The target was the C-terminal domain of gst-36, a probable glutathione S-transferase from Caenorhabditis elegans. The site was a mostly helical surface with adjoining loops, and the binder was a 124-residue nanobody.

Target sequence: NAVDCARLDMIAEVIQEFMSSSGMGKFSRVLLGMIQANKEQFFKENVLPDVEKYAPIVEKFLLENGNNGLLLGDRETWVDVFAAESFSKLIDYGSPDALDAYPHILALINRVFNHPNIKKYVSQRKATPA

Starting nanobody: QVKLEESGGGSVQTGGSLRLTCAASGRTSDIAVMGWFRQAPGKEREFVSGIINYRDRTGYADSVKGRFTISRDNAKNTVDLQMNSLKPEDTAIYYCAAARVFGSKFPEIKFDYWGQGTQVTVSS

Modelled complex:
Amino acid sequence: NAVDCARLDMIAEVIQEFMSSSGMGKFSRVLLGMIQANKEQFFKENVLPDVEKYAPIVEKFLLENGNNGLLLGDRETWVDVFAAESFSKLIDYGSPDALDAYPHILALINRVFNHPNIKKYVSQRKATPA
Amino acid sequence: QVKLEESGGGSVQTGGSLRLTCAASGRTSDIAVMGWFRQAPGKEREFVSGIINYRDRTGYADSVKGRFTISRDNAKNTVDLQMNSLKPEDTAIYYCAAARVFGSKFPEIKFDYWGQGTQVTVSS
């Protein structure tokens, strides 16, 4: 419905803003050597401040959705996959403790990556007319 | 509601090997971490080994590093602990545990579900 669509758009915009932020937006280029920087120092000084700005907002979205492990509604949507893929880079390529303060984001990551059919289901659902 | 059942315990001589298996049943889709703890008579329960489902990240107590190996089979919802080069001080009841929430540090993980334990006895 229109309210769910608007809320989905809002959630997606927060995640996109995080991924486009001044530190996080450069992180992949630092990892690939396209920006010359000490990776550990860049993560700590530039990426973590962005995490501290955006992760609490995403954690709150998860809590506000009835604490059911999802960002919106009662079934997986593409924003769950988008959030899980975006934030998992922090623990995969940054530091393993980067999300320890955000247990609901960690639970979402576990949910998306441990259920390989979620990505396929969400992709097929988005592409298939009603 | 997760139920954990351990198997593979028993008696071996010093230097021997045992393989413990923990099978999870029930609502296993929410499990993020499985691990092993042990309790020797008169001592407090201590962490032995764990595995975080995300990227199969493992951890070990210092006393077992290099001798014990943890592995999991997500399709079967099982976790195995291969115990090699066993010593008398490894004698204990071994407990399987599972948690729904993971973090980077195994001692800080709150384990929600526990098995009944299986006895491991290592004789001289």

Numbering runs sequentially along each chain, without an antibody scheme. On the target, the site combined hydrophobic I91, L106, I109 and F113 with acidic D92, D97 and D100 and polar N110 and N114, with P96, P103 and R111 nearby. The starting nanobody met it through A32 in CDR1, Y54 and R55 in CDR2, and V101, F102 and S104 in CDR3.

Every structure and outcome here was predicted by computation, and none was measured. Each trial made substitutions in the nanobody and was compared with the baseline, the best design up to that point.

## Trial 1: I31T+Y54W

I31T+Y54W scored far below the baseline. In CDR2, Y54 had rested against target I91, D92, I109 and F113 while hydrogen bonding to D92, whereas I31 in CDR1 only grazed N110 and N114. The variant could not be placed reliably on the target. Tryptophan is bulkier and lacks the tyrosine hydroxyl, making it the likelier cause, but the pairing left that unproven.

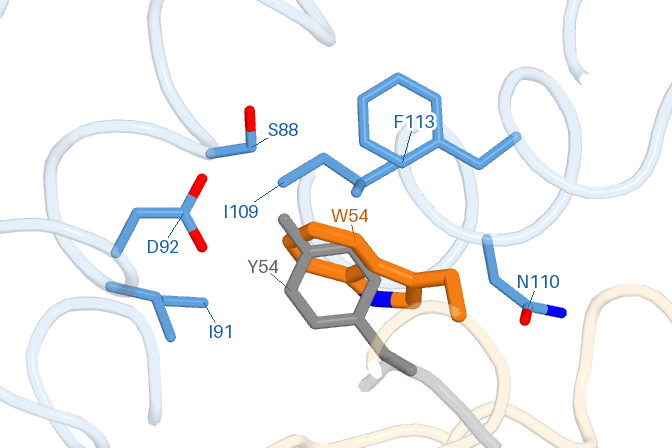
Y54W near target I91, D92, I109 and F113, with the old side chain gray, the new one orange and target residues blue. Only one of the repeated predictions is pictured each time, with dashes for its possible hydrogen bonds; the text follows the consensus of the predictions, so the two can differ.

## Trial 2: R55Y

R55Y was computed to be strongly unfavorable. In CDR2, R55 had formed a salt bridge with target D92, and with tyrosine there no dependable complex emerged. A neutral ring cannot supply that charge pairing, which suggested that the salt bridge helped anchor the loop.

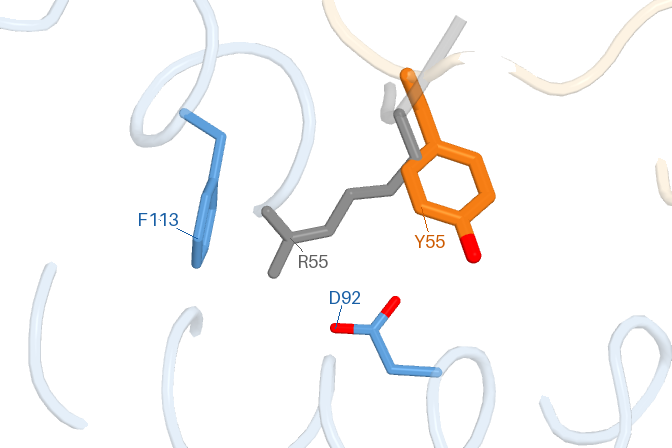
R55Y laid onto the earlier design's pose, beside target D92 and F113.

## Trial 3: S29F+V101T

S29F+V101T scored above the baseline and replaced it. In CDR1, S29 had only brushed target N110 and H115, while F29 lay against R111, whose long side chain offers a good surface for an aromatic ring. In CDR3, T101 kept valine's contact with target P103 and added a hydrogen bond to its backbone, as threonine provides a hydroxyl in nearly the same shape. Either substitution, or both, could have produced the gain.

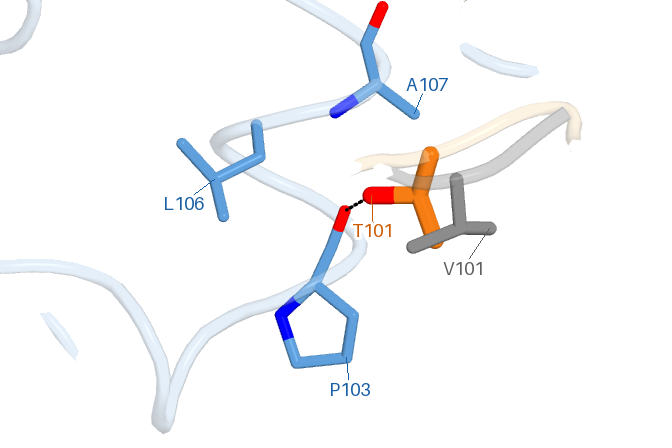
V101T with target P103, L106 and A107.

## Trial 4: Y54F+S104D

By the score, Y54F+S104D was greatly inferior, and its position on the target was uncertain. Phenylalanine removed the hydroxyl available for Y54's hydrogen bond to target D92. In CDR3, S104 had sat against target P96 and D97 and hydrogen bonded to D100 through both backbone and side chain, so aspartate brought negative charge to an already acidic loop. Both were plausible liabilities.

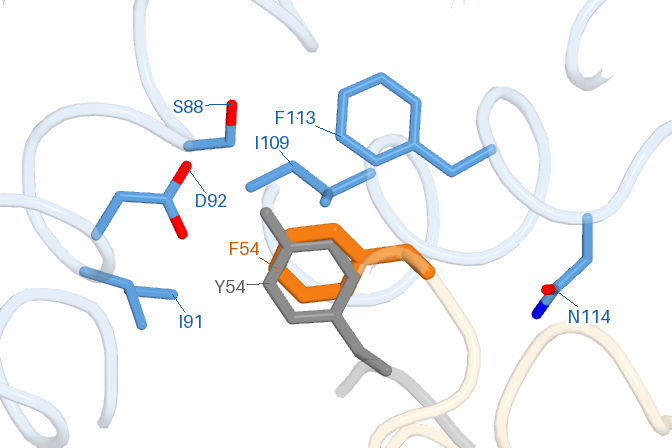
Y54F among target I91, D92, I109 and F113.

## Trial 5: F102Y

F102Y was expected to hurt binding severely. The CDR3 ring had nestled against target I91, L106 and N110, and adding just a hydroxyl left the model without a trustworthy binding mode. This largely hydrophobic spot probably had little room for extra bulk or for a buried polar group.

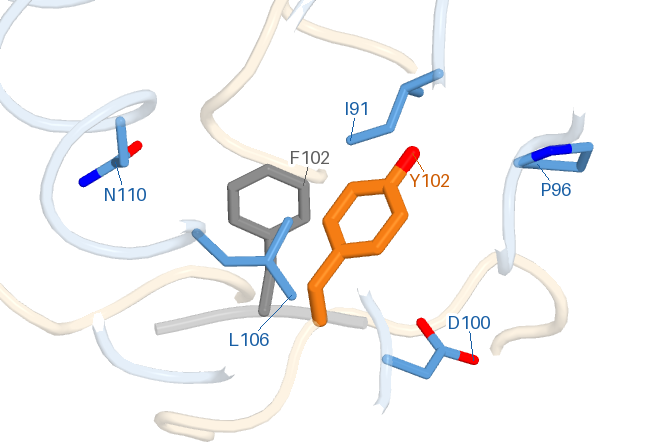
F102Y near target I91, L106 and N110.

## Trial 6: G103A

G103A was computed to be favorable and joined the baseline. Both glycine and alanine at this CDR3 position made only slight contact with target D100 and L106. Elsewhere, nanobody E108 came close to the like-charged target D100, hardly an obvious benefit. Alanine may have stiffened the loop, but the contacts did not explain the gain.

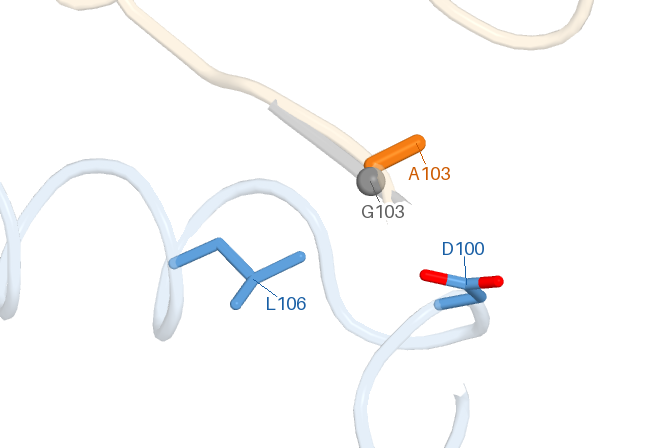
G103A beside target D100 and L106.

## Trial 7: A32G

A32G scored well below the baseline and gave no reliable placement. The CDR1 alanine had rested on target N110. Glycine removed its methyl group and allowed more backbone freedom, so the loss may have reflected an empty space, a looser loop or both.

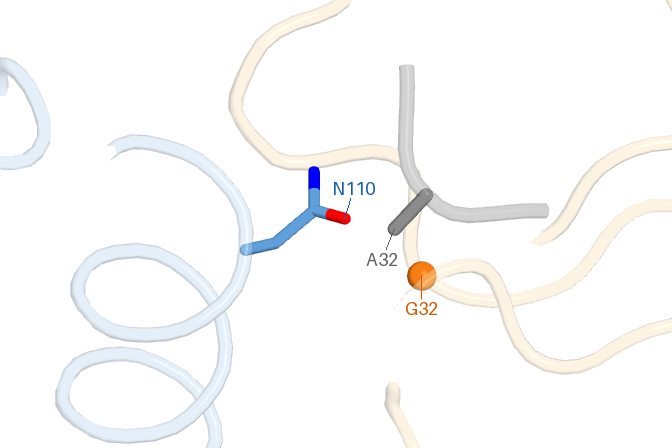
A32G next to target N110.

## Trial 8: F29D+D30N

F29D+D30N was computed to be highly unfavorable, with no convincing complex. Both CDR1 residues had leaned on target R111, and the backbone of D30 had hydrogen bonded to N110. The substitutions removed the ring and shifted the negative charge one position along, perhaps to a poorer spot for meeting R111. Their effects could not be separated here.

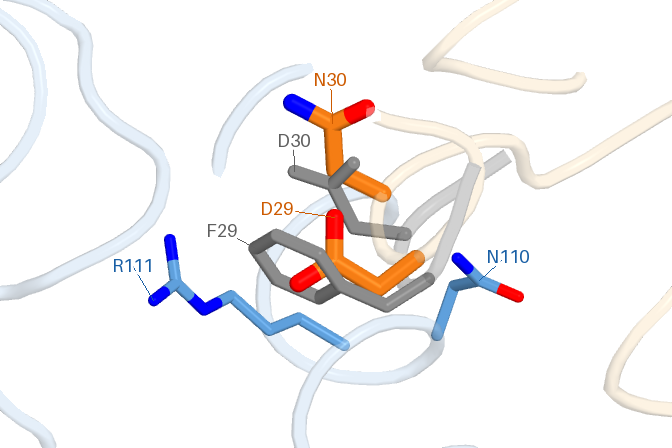
F29D+D30N laid onto the earlier design's pose, with target N110 and R111.

## Trial 9: S104K

S104K was expected to hurt badly. Lysine might seem a natural partner for target D97 and D100, yet the variant found no dependable position. Serine had fitted close against this loop while hydrogen bonding to D100, so a short polar side chain probably mattered more than opposite charge.

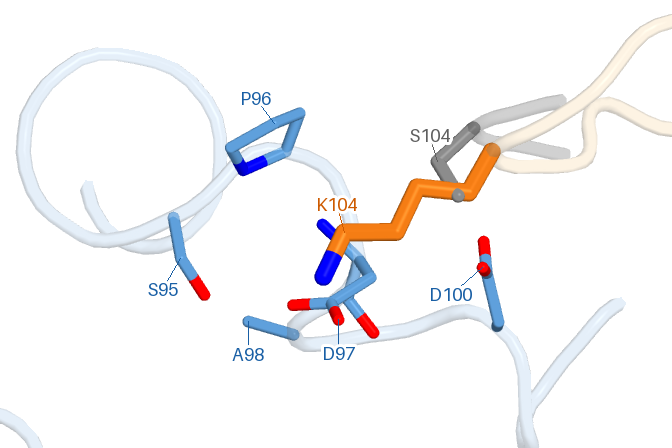
S104K laid onto the earlier design's pose, by target P96, D97 and D100.

## Trial 10: F29D+R100Y

F29D+R100Y scored about level with the baseline and was not kept. D29 traded the ring's contact with target R111 for contact with H115, including a backbone hydrogen bond. In CDR3, R100 had skimmed target A107 and N110, while Y100 skimmed only A107. Nanobody F102 also lost its contact with N110.

Since F29D was tolerated here, D30N became the stronger suspect in trial 8, although R100Y might have offset a cost at position 29.

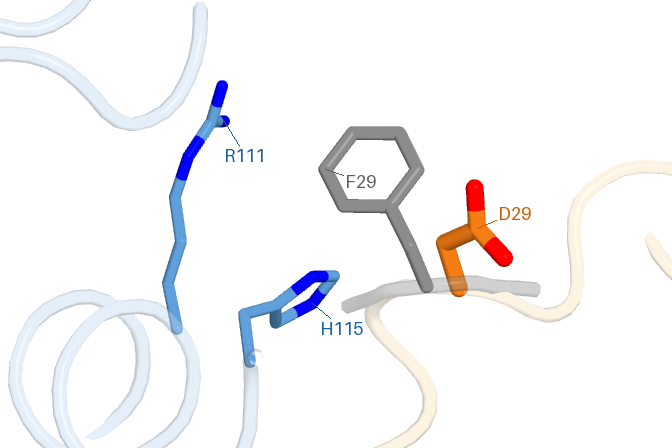
F29D with target R111 and H115.

## Trial 11: N53D

N53D was far inferior by the score. In CDR2, N53 had made only glancing contact with target N110 and N114. D53 settled against N114 and hydrogen bonded to it, and nanobody Y54 gained a backbone hydrogen bond to N110. These added contacts did not account for the decline. One possibility was that partly burying a charge cost more than the new bonds returned.

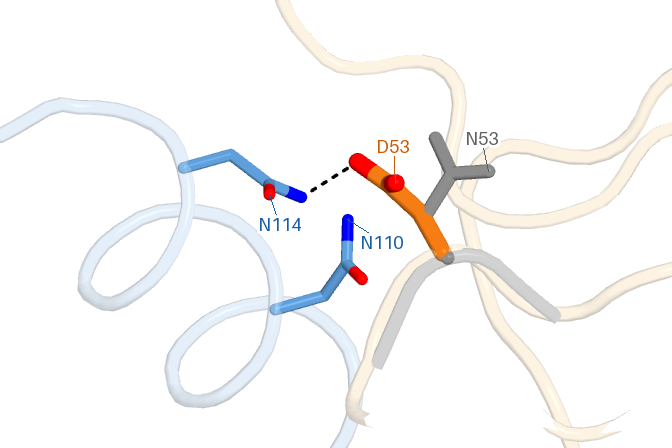
N53D near target N110 and N114.

## Trial 12: R55V

R55V fell far below the baseline in score, and the complex could not be modelled with confidence. Short, nonpolar valine could not replace the salt bridge to target D92. With both a large and a small neutral side chain faring poorly, arginine's charge and reach looked like the important features.

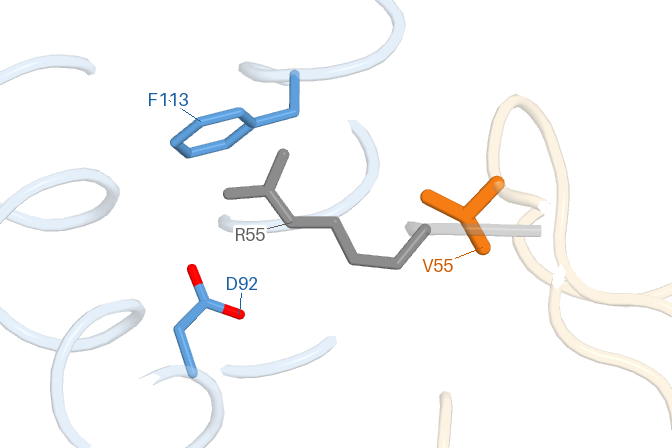
R55V laid onto the earlier design's pose, near target D92 and F113.

## Trial 13: S104R

S104R was computed to be very unfavorable, leaving the nanobody's placement unresolved. Like lysine, arginine offered positive charge to the target's acidic loop but was much longer than serine. The result strengthened the inference that the space by P96, D97 and D100 suited a compact hydrogen-bonding residue.

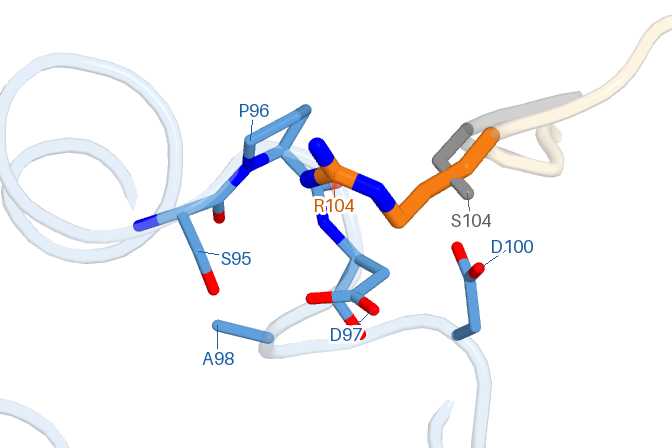
S104R laid onto the earlier design's pose, beside target P96, D97 and D100.

## Trial 14: N53F+R100L

N53F+R100L was superior by the score and became the baseline. F53 remained in light contact with target N110 and N114, and L100 only brushed A107, so direct contacts explained little. Around target R111, however, nanobody D30 gained a salt bridge and the like-charged nanobody R27 was no longer close. That better charge arrangement may have been the benefit, though it could not be assigned to either substitution.

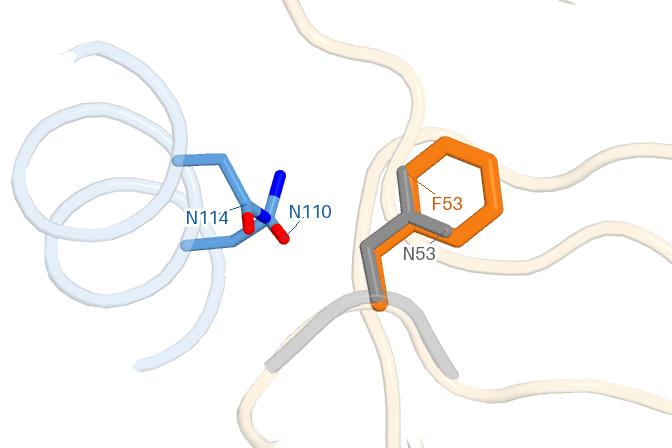
N53F beside target N110 and N114.

## Trial 15: A32T+S104M

A32T+S104M was expected to hurt substantially and yielded no credible binding mode. Threonine put a branched side chain where A32 met target N110, while methionine replaced the serine hydroxyl near D100 with a long nonpolar chain. Crowding at either position was plausible, and the result was consistent with the earlier losses on enlarging S104.

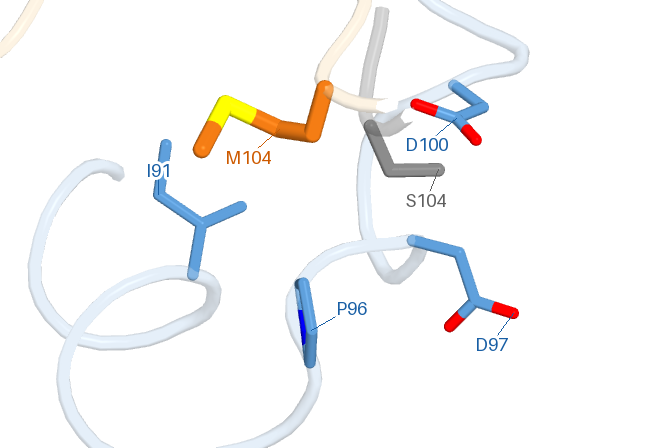
S104M with target I91, P96, D97 and D100.

## Trial 16: F53Y+F102I

F53Y+F102I scored far below the baseline. Y53 kept the same faint contacts with target N110 and N114, but I102 no longer reached I91 and only grazed L106 and N110. Neighboring T101 lost its contact with target P103 and its hydrogen bonds to the backbones of P103 and A107, while nanobody N74 gained one to the backbone of N114. The pattern pointed to isoleucine underfilling the ring's place and unseating CDR3, though F53Y could have contributed.

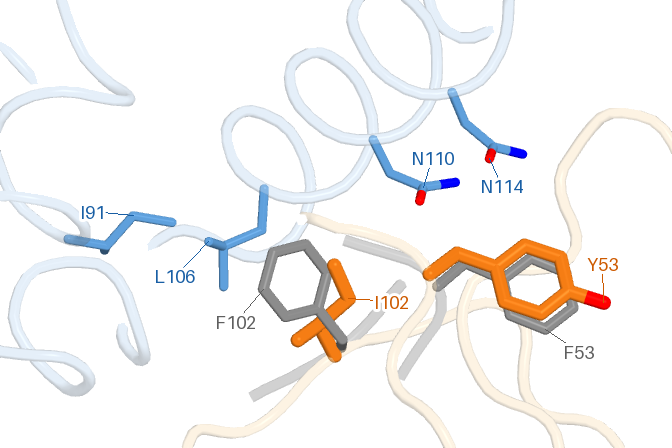
F53Y+F102I with target I91, L106, N110 and N114.

## Trial 17: A103G

A103G was computed to be roughly neutral, so the baseline kept alanine. Either residue only skimmed target D100 and L106. This reversal of trial 6 suggested that alanine's advantage was modest or depended on the surrounding sequence, which now included F53 and L100.

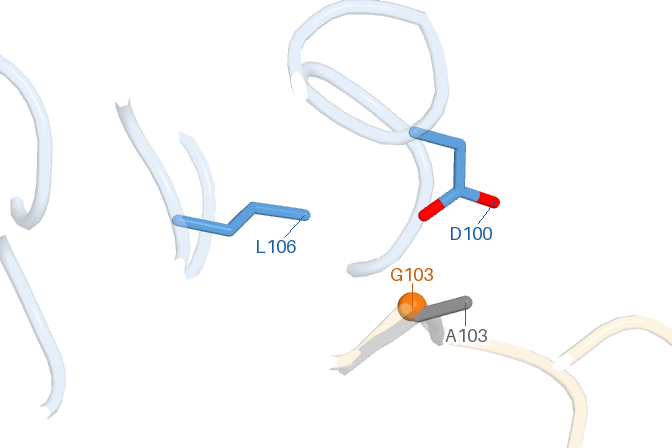
A103G near target D100 and L106.

## Trial 18: Y54H+F102W

Y54H+F102W was markedly inferior by the score. H54 kept the hydrogen bond to target D92 and the contacts with I91, I109 and F113, but no longer lay snugly against D92. W102 retained I91 and L106, exchanged N110 for I109, and hydrogen bonded to the backbone of L106. Nanobody T101 again lost its hold on P103 and A107. The larger ring may have displaced CDR3, although the smaller one at position 54 could share the blame.

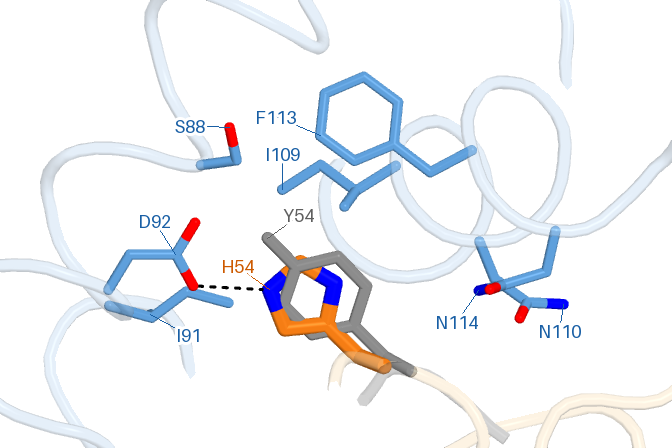
Y54H among target I91, D92, I109 and F113.

## The best design and what the target favors

The best design came from trial 14 and carried S29F+N53F+R100L+V101T+G103A. It scored far above the starting nanobody, and its interface was predicted with confidence.

Final nanobody: QVKLEESGGGSVQTGGSLRLTCAASGRTFDIAVMGWFRQAPGKEREFVSGIIFYRDRTGYADSVKGRFTISRDNAKNTVDLQMNSLKPEDTAIYYCAAALTFASKFPEIKFDYWGQGTQVTVSS

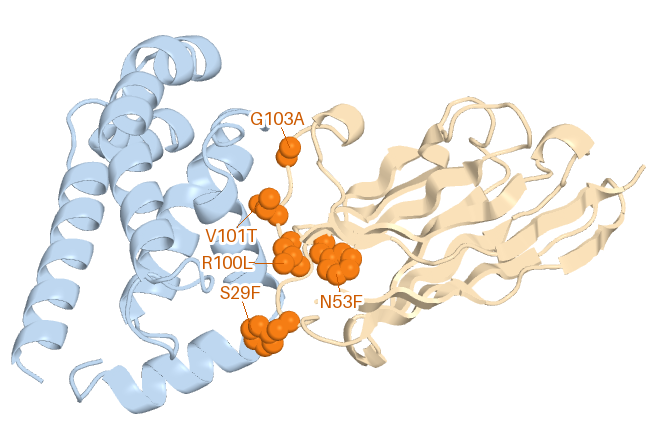
The whole final complex, with the target pale blue, the nanobody pale orange and side chains that differ from the start as orange spheres.

The predictions favored keeping the original core. Nanobody F102 supplied a plain aromatic ring against target I91, L106 and N110. Y54 covered I91, I109 and F113 while hydrogen bonding to D92, though its replacements were only tested in pairs. R55 provided a long, positive partner for D92, S104 a small hydroxyl side chain for D100, and A32 a methyl group against N110.

The modelled gains came around that core, mostly from paired substitutions. T101 offered a compact hydrogen-bond donor to the target backbone at P103 and A107. F29 lay along R111, H115 and I118, and acidic D30 paired with R111. Nanobody positions 29, 100 and 103 appeared more forgiving, and F53 was accepted despite little contact.

The predictions argued against neutral residues at nanobody position 55, aspartate at 53, glycine at 32, and changing the size or polarity of the ring at 102. They also disfavored long side chains at 104, even positive ones facing the target's acidic loop.